Interviewer: What surface of the target does this nanobody cover?

Designer: Mainly a loop bearing a tryptophan, and the helices on either side, in a SWIM zinc finger family protein from Magnetococcales.

Interviewer: The target sequence is: MKELSFLVQNSNDEPHYTVTIRKEKRNVTAFCTCPQGGAGLLCKHRLSLLSGKAKMVIGDNADEVKQITSWIAWTDVGNALNKLAHIQKEIKKAEKEVEEANAGLEKVKQALADARQVLIKAMGD

The starting nanobody is: QVQLQESGGGLVQAGGSLRLSCAASGSTISSNQLGWYRQAPGKEREFVAAISGVIKGGYADSVKGRFTISRDNAKNTVYLQMNSLKPEDTAVYYCAVLTFDGENTEYWGQGTQVTVSS

Predicted structure:
């Protein structure tokens, strides 16, 4: 069984929390002392560390975060994180398509406004 | 159904290098975990390395610093660059995929022999 603990803070506005990550064979578990972790919800602290990101770590073991990436290799946690990242990418693609459609709509709305002005001018007064 | 085909195995002297390839069909590698396992005669199959969109490279302790896993999504292919090979690395190397479909199904290739002579 392997275990690492990290002192973390997302922003200066937040208290410090502790994330503990354990590995036994292909089983990886993670706990965080933050309110979301205590309520059984996914928290940004665990998500960040399981994704191999050390930016939230404020203790002296930030370089140990890279071990977590190796620990989740070929695990259900690693597979779920990969799927999550894929879906987030698909959401961003869809949001961009919506933005482009809205820009097109605004162009057509402006063209209508311009055409109405031309009609008004053509009728006099 | 995922199908996997390994290539690139062979005989090499200790200290040498080999690059294994695994071409996947039936699923894209960008949405799944792909990895390498190996099995020496009389030993259990052991994890070597894995890669995914999140996992840039996960390695067994015995190969860290010597092996590098990578992928080419356009070719739907994963690679294992093996440097500083040792006789202890002699094994059949298997490519594998762990799919995410709620059951996390494992698919395996047929394997490729790597032999490292002293």
């Amino acid at each position: 069984m392997k275990e690492l603990s990290f002192l973390v803070q997302n922003s200066n506005d937040e208290p410090h929390y502790t994330v503990t990550i354990r590995k036994e064979k292909r089983n990886v578990t993670a706990f965080c002392t933050c309110p979301q972790g205590g309520a059984g919800l996914l928290c940004k602290h665990r998500l960040s560390l399981l994704s191999g990101k050390a930016k939230m770590v404020i203790g002296d073991n930030a370089d140990e975060v890279k071990q977590i990436t190796s620990w989740i290799a070929w695990t259900d946690v690693g597979n779920a994180l990969n799927k999550l990242a894929h879906i987030q990418k698909e959401i961003k693609k869809a949001e961009k398509e919506v933005e482009e459609a809205n820009a097109g709509l605004e162009k057509v709305k402006q063209a209508l406004a311009d055409a109405r002005q031309v009609l008004i001018k053509a009728m006099g007064d | 159904q995922v199908q996997l085909q390994e290539s690139g195995g062979g005989l090499v002297q200790a200290g040498g290098s080999l690059r294994l390839s695994c071409a996947a069909s039936g699923s894209t590698i960008s949405s799944n975990q792909l990895g390498w396992y190996r099995q020496a005669p009389g030993k259990e199959r052991e994890f070597v390395a894995a890669i995914s969109g999140v996992i840039k490279g996960g390695y067994a302790d015995s190969v860290k610093g010597r092996f590098t896993i990578s992928r080419d999504n356009a070719k739907n292919t994963v690679y294992l660059q093996m440097n500083s090979l040792k006789p202890e690395d002699t094994a059949v190397y298997y490519c594998a995929v762990l799919t995410f479909d709620g059951e996390n199904t494992e698919y395996w290739g047929q394997g490729t022999q790597v032999t490292v002579s002293s």

How do they meet?

Designer: Numbering runs sequentially along each chain, without an antibody scheme. The binder's Gln33, Tyr37, Phe47, Ala96 and Leu98 surround target Trp74, while its three binding loops, CDR1 to CDR3, reach the helix carrying target Asn79 and Asn82. All structures and outcomes here are computed, and none is confirmed by experiment.

Interviewer: The first round mutates the binder's glutamine 33 to glutamate and threonine 99 to proline. What happens?

Designer: It ranks far worse than the start, with no reliable placement on the target. Gln33 in CDR1 normally hydrogen-bonds to the backbone of target Trp74 and Thr75, and the backbone of Thr99 in CDR3 bonds to target Asn79. Proline might distort that backbone, but the two effects can't be separated.

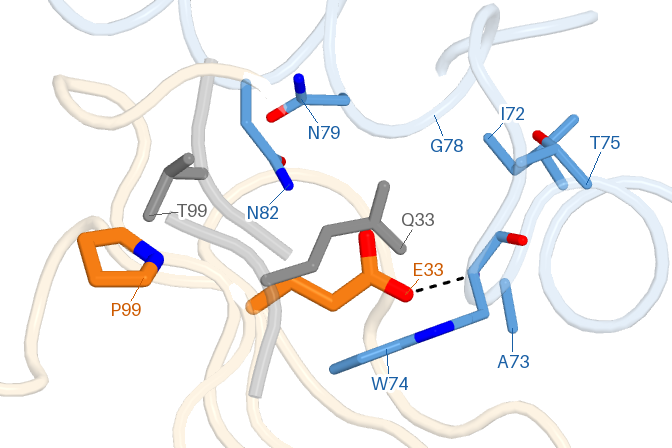
Glutamine 33 to glutamate and threonine 99 to proline near target Trp74 and Asn79, with old side chains gray, new ones orange and target residues blue. The close-ups each come from a single predicted structure, whose polar contacts are dashed; some don't hold up in repeat predictions, and the text doesn't count them.

Interviewer: What about glycine 58 to tyrosine, threonine 99 to leucine, phenylalanine 100 to glutamine and glutamate 106 to aspartate?

Designer: Computed binding goes down sharply, and no dependable complex emerges. CDR3 gives up the ring lying against target Asn79, Ala80 and Lys83, and shortens the acid paired with target Arg26. Either could matter, as could added bulk at 58.

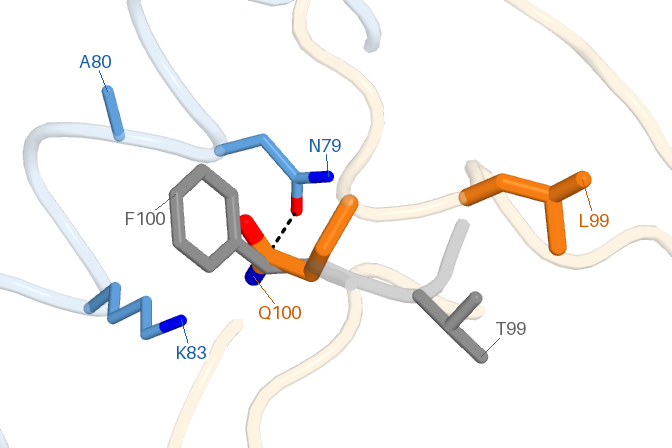
Phenylalanine 100 to glutamine and threonine 99 to leucine, with target Asn79, Ala80 and Lys83.

Interviewer: And leucine 34 to tyrosine with isoleucine 55 to glutamine?

Designer: That is far inferior by the score, and its position is uncertain. Ile55 in CDR2 rests against target Ile72, Ala73 and Gly78, a nonpolar patch that probably suits an amide poorly. Leu34 only grazes target Trp74, though tyrosine there might disturb the nanobody's core.

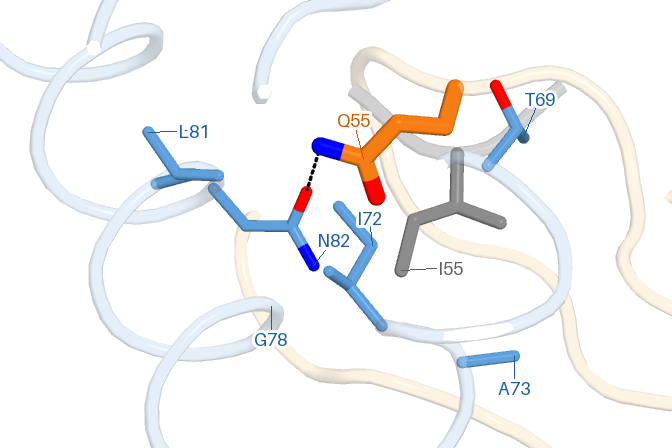
Isoleucine 55 to glutamine beside target Ile72, Ala73 and Gly78.

Interviewer: Next come glycine 35 to leucine, valine 54 to threonine, tyrosine 59 to asparagine and leucine 98 to arginine.

Designer: They rank far worse, without a trustworthy arrangement, so the start remains the current lead. Gly35 and Leu98 both border target Trp74, where a new side chain at 35 may crowd the ring. Threonine also brings a hydroxyl to where Val54 meets target Leu81.

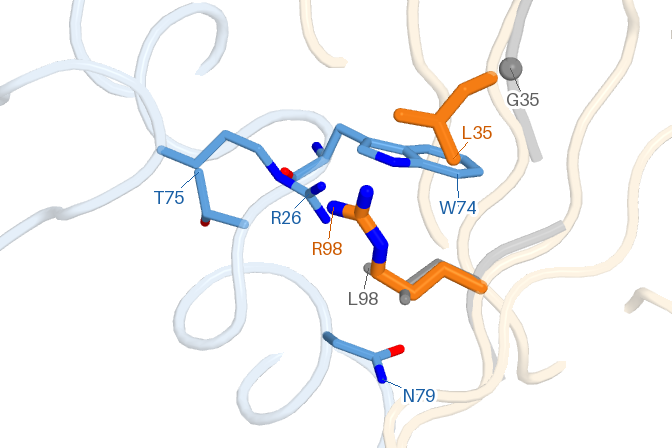
Leucine 98 to arginine and glycine 35 to leucine, overlaid on the earlier pose near target Arg26 and Trp74.

Interviewer: How about glycine 53 to leucine, leucine 98 to arginine, phenylalanine 100 to tryptophan and glycine 102 to glutamate?

Designer: This set is predicted to bind more tightly and becomes the current lead. Leu53 keeps the backbone hydrogen bond to target Asn82 and adds contact with target Ala85 and His86. Trp100 also meets that histidine, leaving the phenylalanine's old partners. Arg98 still lies along target Trp74 and Asn79 and gains a salt bridge to target Asp76, despite the like charge of target Arg26 nearby. Glu102 pairs with target Lys83, where glycine has no steady contact. Wider helix coverage and complementary charges plausibly help, but no single mutation can take the credit.

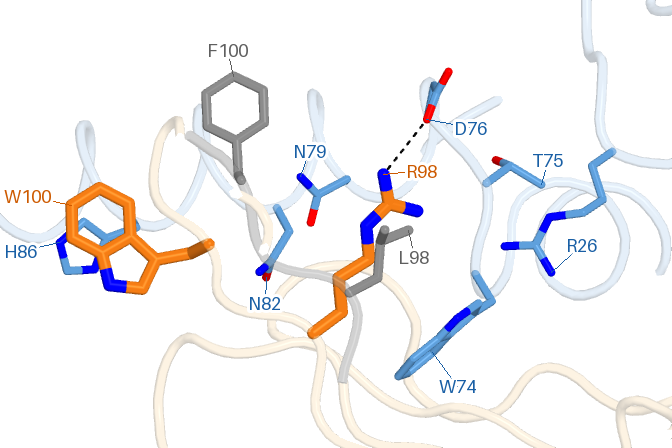
Leucine 98 to arginine and phenylalanine 100 to tryptophan, with target Trp74, Asp76 and His86.

Interviewer: On that background, glycine 58 to histidine and glutamate 106 to isoleucine?

Designer: The pair is computed to be strongly unfavorable, with no convincing complex. In the current lead, Gly58 skims target Thr69, Ser70 and Ala73, and Glu106 skims target Trp74. Such light contacts explain little, though histidine may lack room.

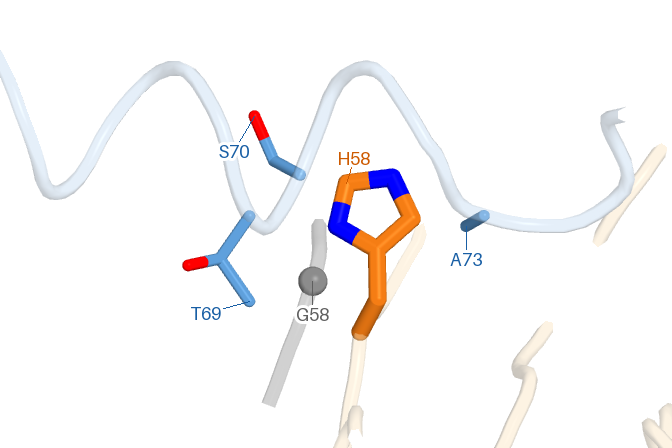
Glycine 58 to histidine near target Thr69, Ser70 and Ala73.

Interviewer: What of glutamine 33 to glutamate with isoleucine 55 to valine?

Designer: Computed binding goes up, and both carry forward. Glu33 retains the backbone bond and contact with target Trp74 but loses a hydrogen bond to target Asn79. The smaller Val55 stays against target Ile72 and Ala73 and also meets target Thr69, perhaps fitting more comfortably. Glutamate at 33 is evidently acceptable here, which casts suspicion on the first round's proline.

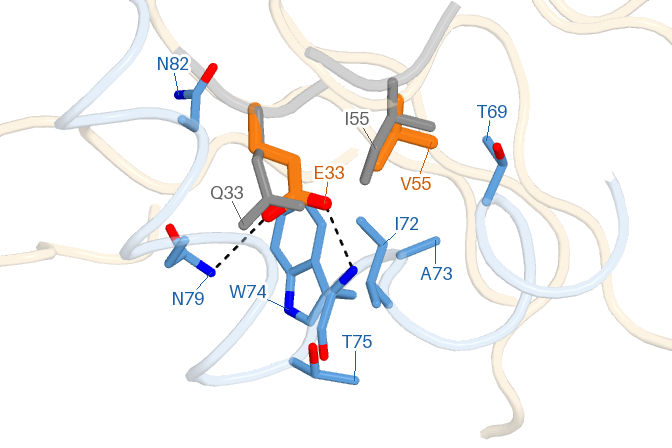
Glutamine 33 to glutamate and isoleucine 55 to valine, with target Thr69, Ile72, Ala73 and Trp74.

Interviewer: Then asparagine 32 to tyrosine and threonine 99 to leucine?

Designer: The result is superior by the score and takes over as the current lead. Tyr32, like the asparagine, only brushes target Asn82, while Leu99 restores a backbone hydrogen bond to target Asn79. Nearby, Arg98 gains a bond to the backbone of target Thr75, and Trp100 reaches target Asn82. The benefit may be indirect, through how the loops settle.

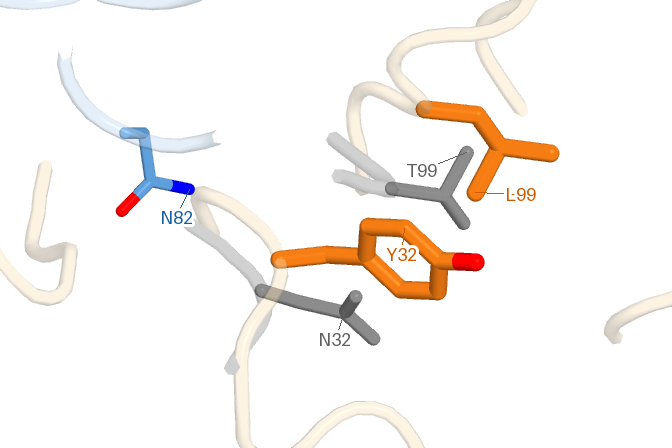
Threonine 99 to leucine and asparagine 32 to tyrosine, with target Asn82.

Interviewer: What do glycine 35 to tyrosine and glycine 58 to serine do?

Designer: They rank far worse. Tyr35 presses against target Trp74 and Ser58 against target Ser70, which the glycines hardly reach. But Glu33 loses its packing with that tryptophan, Ser52 leaves target Asn82, and the binder's Asp61 loses its salt bridge to target Lys2. Filling these small spaces may push other contacts apart.

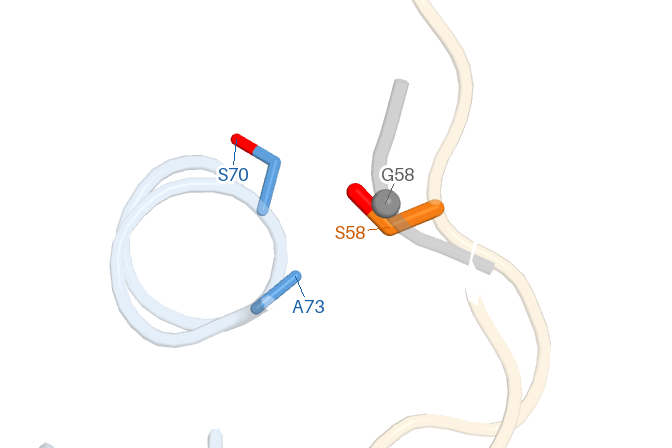
Glycine 58 to serine beside target Ser70 and Ala73.

Interviewer: And glutamate 33 to isoleucine plus leucine 53 to histidine?

Designer: That variant is predicted to bind more weakly. His53 keeps the leucine's contacts. Ile33 touches target Trp74, Asn79 and Asn82, but its hydrocarbon side chain cannot hydrogen-bond to the tryptophan's backbone. That loss is a plausible cause, although histidine may contribute.

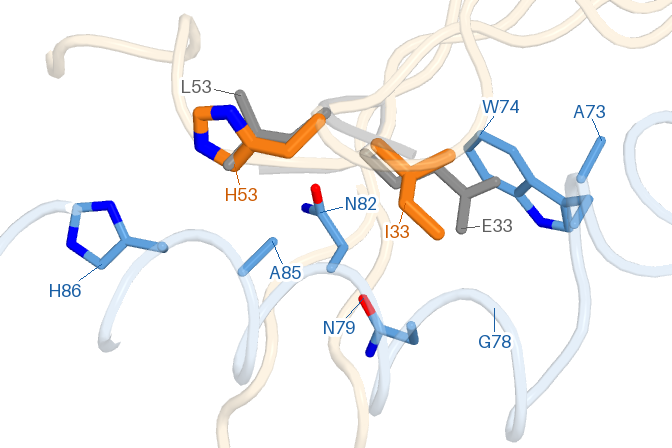
Leucine 53 to histidine and glutamate 33 to isoleucine, with target Trp74, Asn82 and His86.

Interviewer: Suppose we take alanine 96 to valine and valine 97 to isoleucine.

Designer: The ranking is essentially unchanged, and the current lead stays. In CDR3, position 96 still contacts target Trp74, and 97 remains marginal to it. The binder's Ala50 gains contact with that ring while Leu53 loses packing with target Asn82, possibly an even trade.

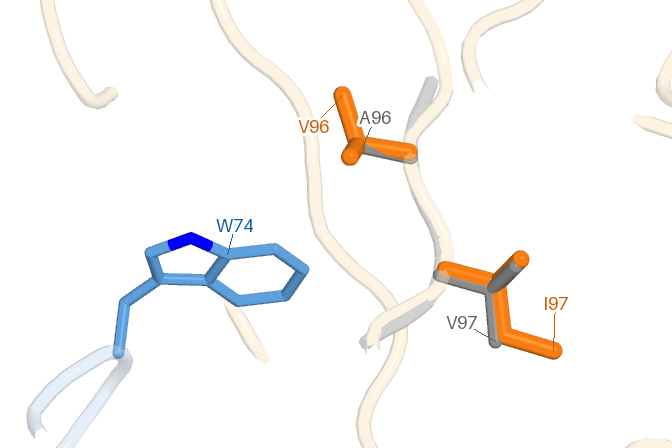
Alanine 96 to valine and valine 97 to isoleucine near target Trp74.

Interviewer: How do serine 31 to isoleucine and arginine 98 to phenylalanine fare?

Designer: Computed binding drops steeply, and the binder has no assured position. Both remove polar side chains: Ser31 hydrogen-bonds to target His86, while Arg98 engages target Asp76 and the backbone of target Thr75. Nonpolar replacements can't supply those bonds, which likely matters.

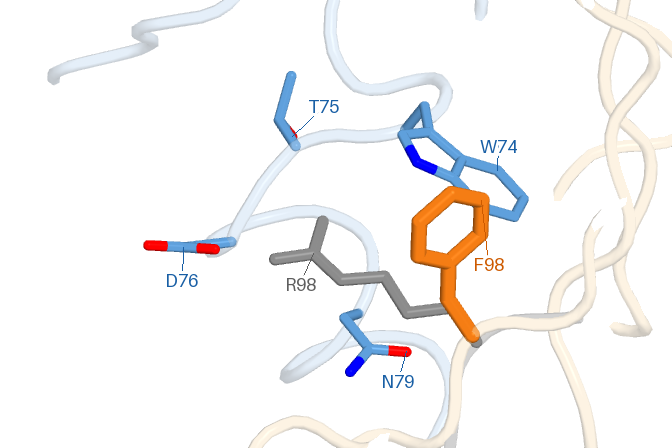
Arginine 98 to phenylalanine, overlaid on the earlier pose beside target Trp74, Thr75 and Asp76.

Interviewer: What about leucine 34 to methionine and leucine 99 to phenylalanine?

Designer: They are computed to be about neutral and aren't kept. Position 34 stays at the fringe of target Trp74, and Phe99 preserves the bond to target Asn79. That bond uses the binder's backbone, which may explain why this swap is tolerated.

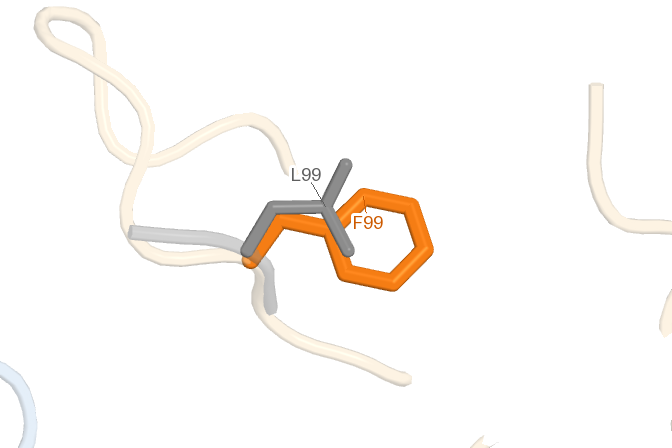
Leucine 99 to phenylalanine, with no target residue near enough to draw.

Interviewer: Now tyrosine 32 to serine, glycine 35 to methionine, leucine 53 to tyrosine and tryptophan 100 to threonine?

Designer: The combination is far inferior by the score and can't be placed reliably. Threonine is probably too small to replace Trp100 across target Asn82, Lys83 and His86, and methionine adds bulk beside target Trp74. Positions 32 and 53 also border the helix, so the cause stays unresolved.

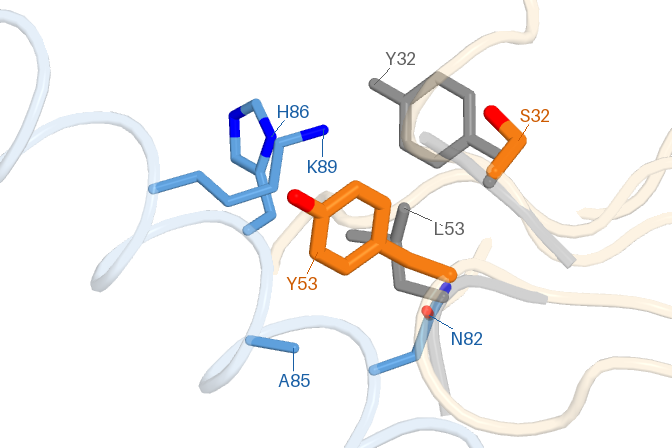
Leucine 53 to tyrosine and tyrosine 32 to serine, overlaid on the earlier pose near target Asn82, Ala85 and His86.

Interviewer: And leucine 53 to tyrosine with leucine 99 to glutamine?

Designer: This ranks worse. Both positions keep their backbone hydrogen bonds, but Tyr53 rests only against target Ala85, whereas leucine also covers target Asn82 and His86. The rigid ring may fit the helix less well, though an effect of glutamine can't be excluded.

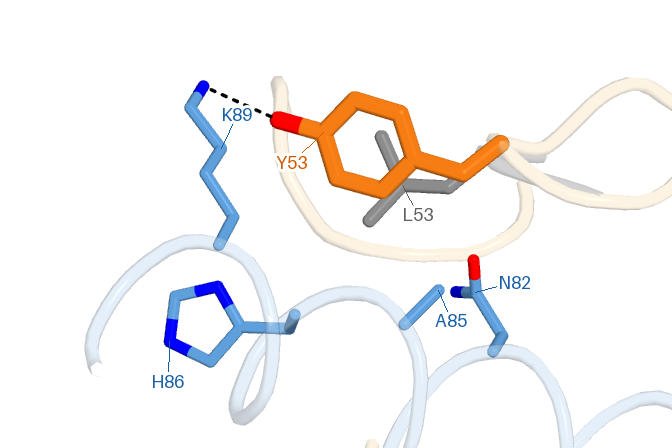
Leucine 53 to tyrosine, with target Asn82, Ala85, His86 and Lys89.

Interviewer: What follows from serine 52 to aspartate and tryptophan 100 to arginine?

Designer: Much weaker predicted binding, with no well-defined complex. Aspartate puts a charge where Ser52 sits against target Asn82. Arginine replaces a broad ring with a positive charge beside target Lys83, which might repel it.

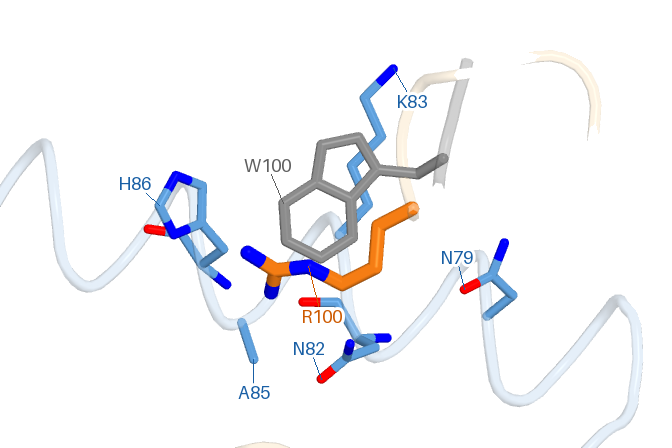
Tryptophan 100 to arginine near target Asn82, Lys83 and His86.

Interviewer: How about leucine 34 to tyrosine, glycine 35 to proline, glycine 58 to glutamine and glutamate 106 to aspartate?

Designer: They are computed to be highly unfavorable. Pro35 gains contact with target Trp74 and Gln58 with target Ser70, while Tyr34 has no steady partner. Asp106 lacks the hydrogen bond that Glu106 makes to the tryptophan in the current lead. The binder's Phe47 also leaves that ring, and Ser31 loses its backbone bond to target Asn82. Some new contacts appear elsewhere, but apparently don't compensate.

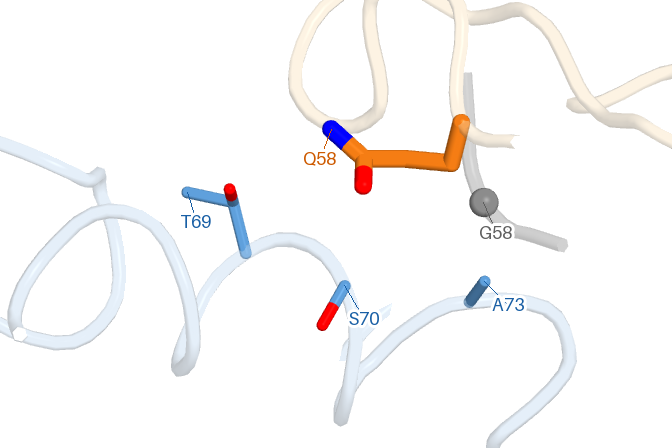
Glycine 58 to glutamine beside target Thr69, Ser70 and Ala73.

Interviewer: Which design is best overall?

Designer: The one from round eight, which ranks far better than the start, with a moderately confident predicted interface. It carries Tyr32, Glu33, Leu53, Val55, Arg98, Leu99, Trp100 and Glu102.

Its sequence is: QVQLQESGGGLVQAGGSLRLSCAASGSTISSYELGWYRQAPGKEREFVAAISLVVKGGYADSVKGRFTISRDNAKNTVYLQMNSLKPEDTAVYYCAVRLWDEENTEYWGQGTQVTVSS

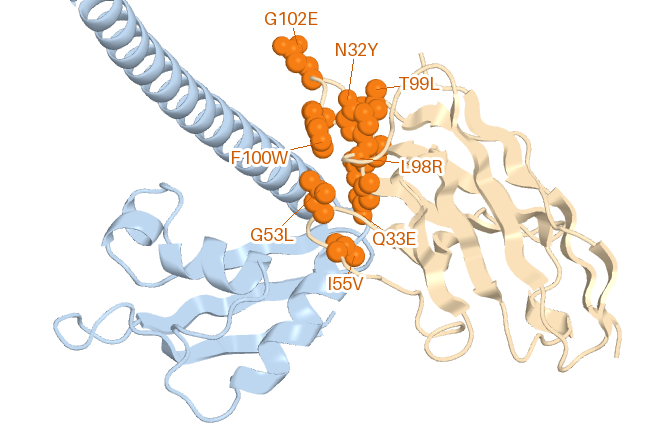
The whole final complex, with the target pale blue, the binder pale orange and side chains differing from the start as orange spheres.

Interviewer: So what does this target want from a binder?

Designer: The predictions favor enclosing target Trp74 with the framework aromatics Tyr37 and Phe47, a small nonpolar residue at 96, and hydrogen-bonding side chains at 33 and 106. Arginine at 98 suits both that ring and target Asp76. Along the helix, they favor serines at binder positions 31 and 52, leucine at 53, valine at 54, a broad aromatic at 100, and a backbone at 99 able to bond to target Asn79. A compact nonpolar residue at 55 suits target Ile72 and Ala73.

They argue against replacing the binder's Gly35 or Gly58, putting proline at 99, placing charges at 52 and 100, or stripping polar groups from 31, 33 and 98. Because every round combines mutations, each of these preferences remains an inference.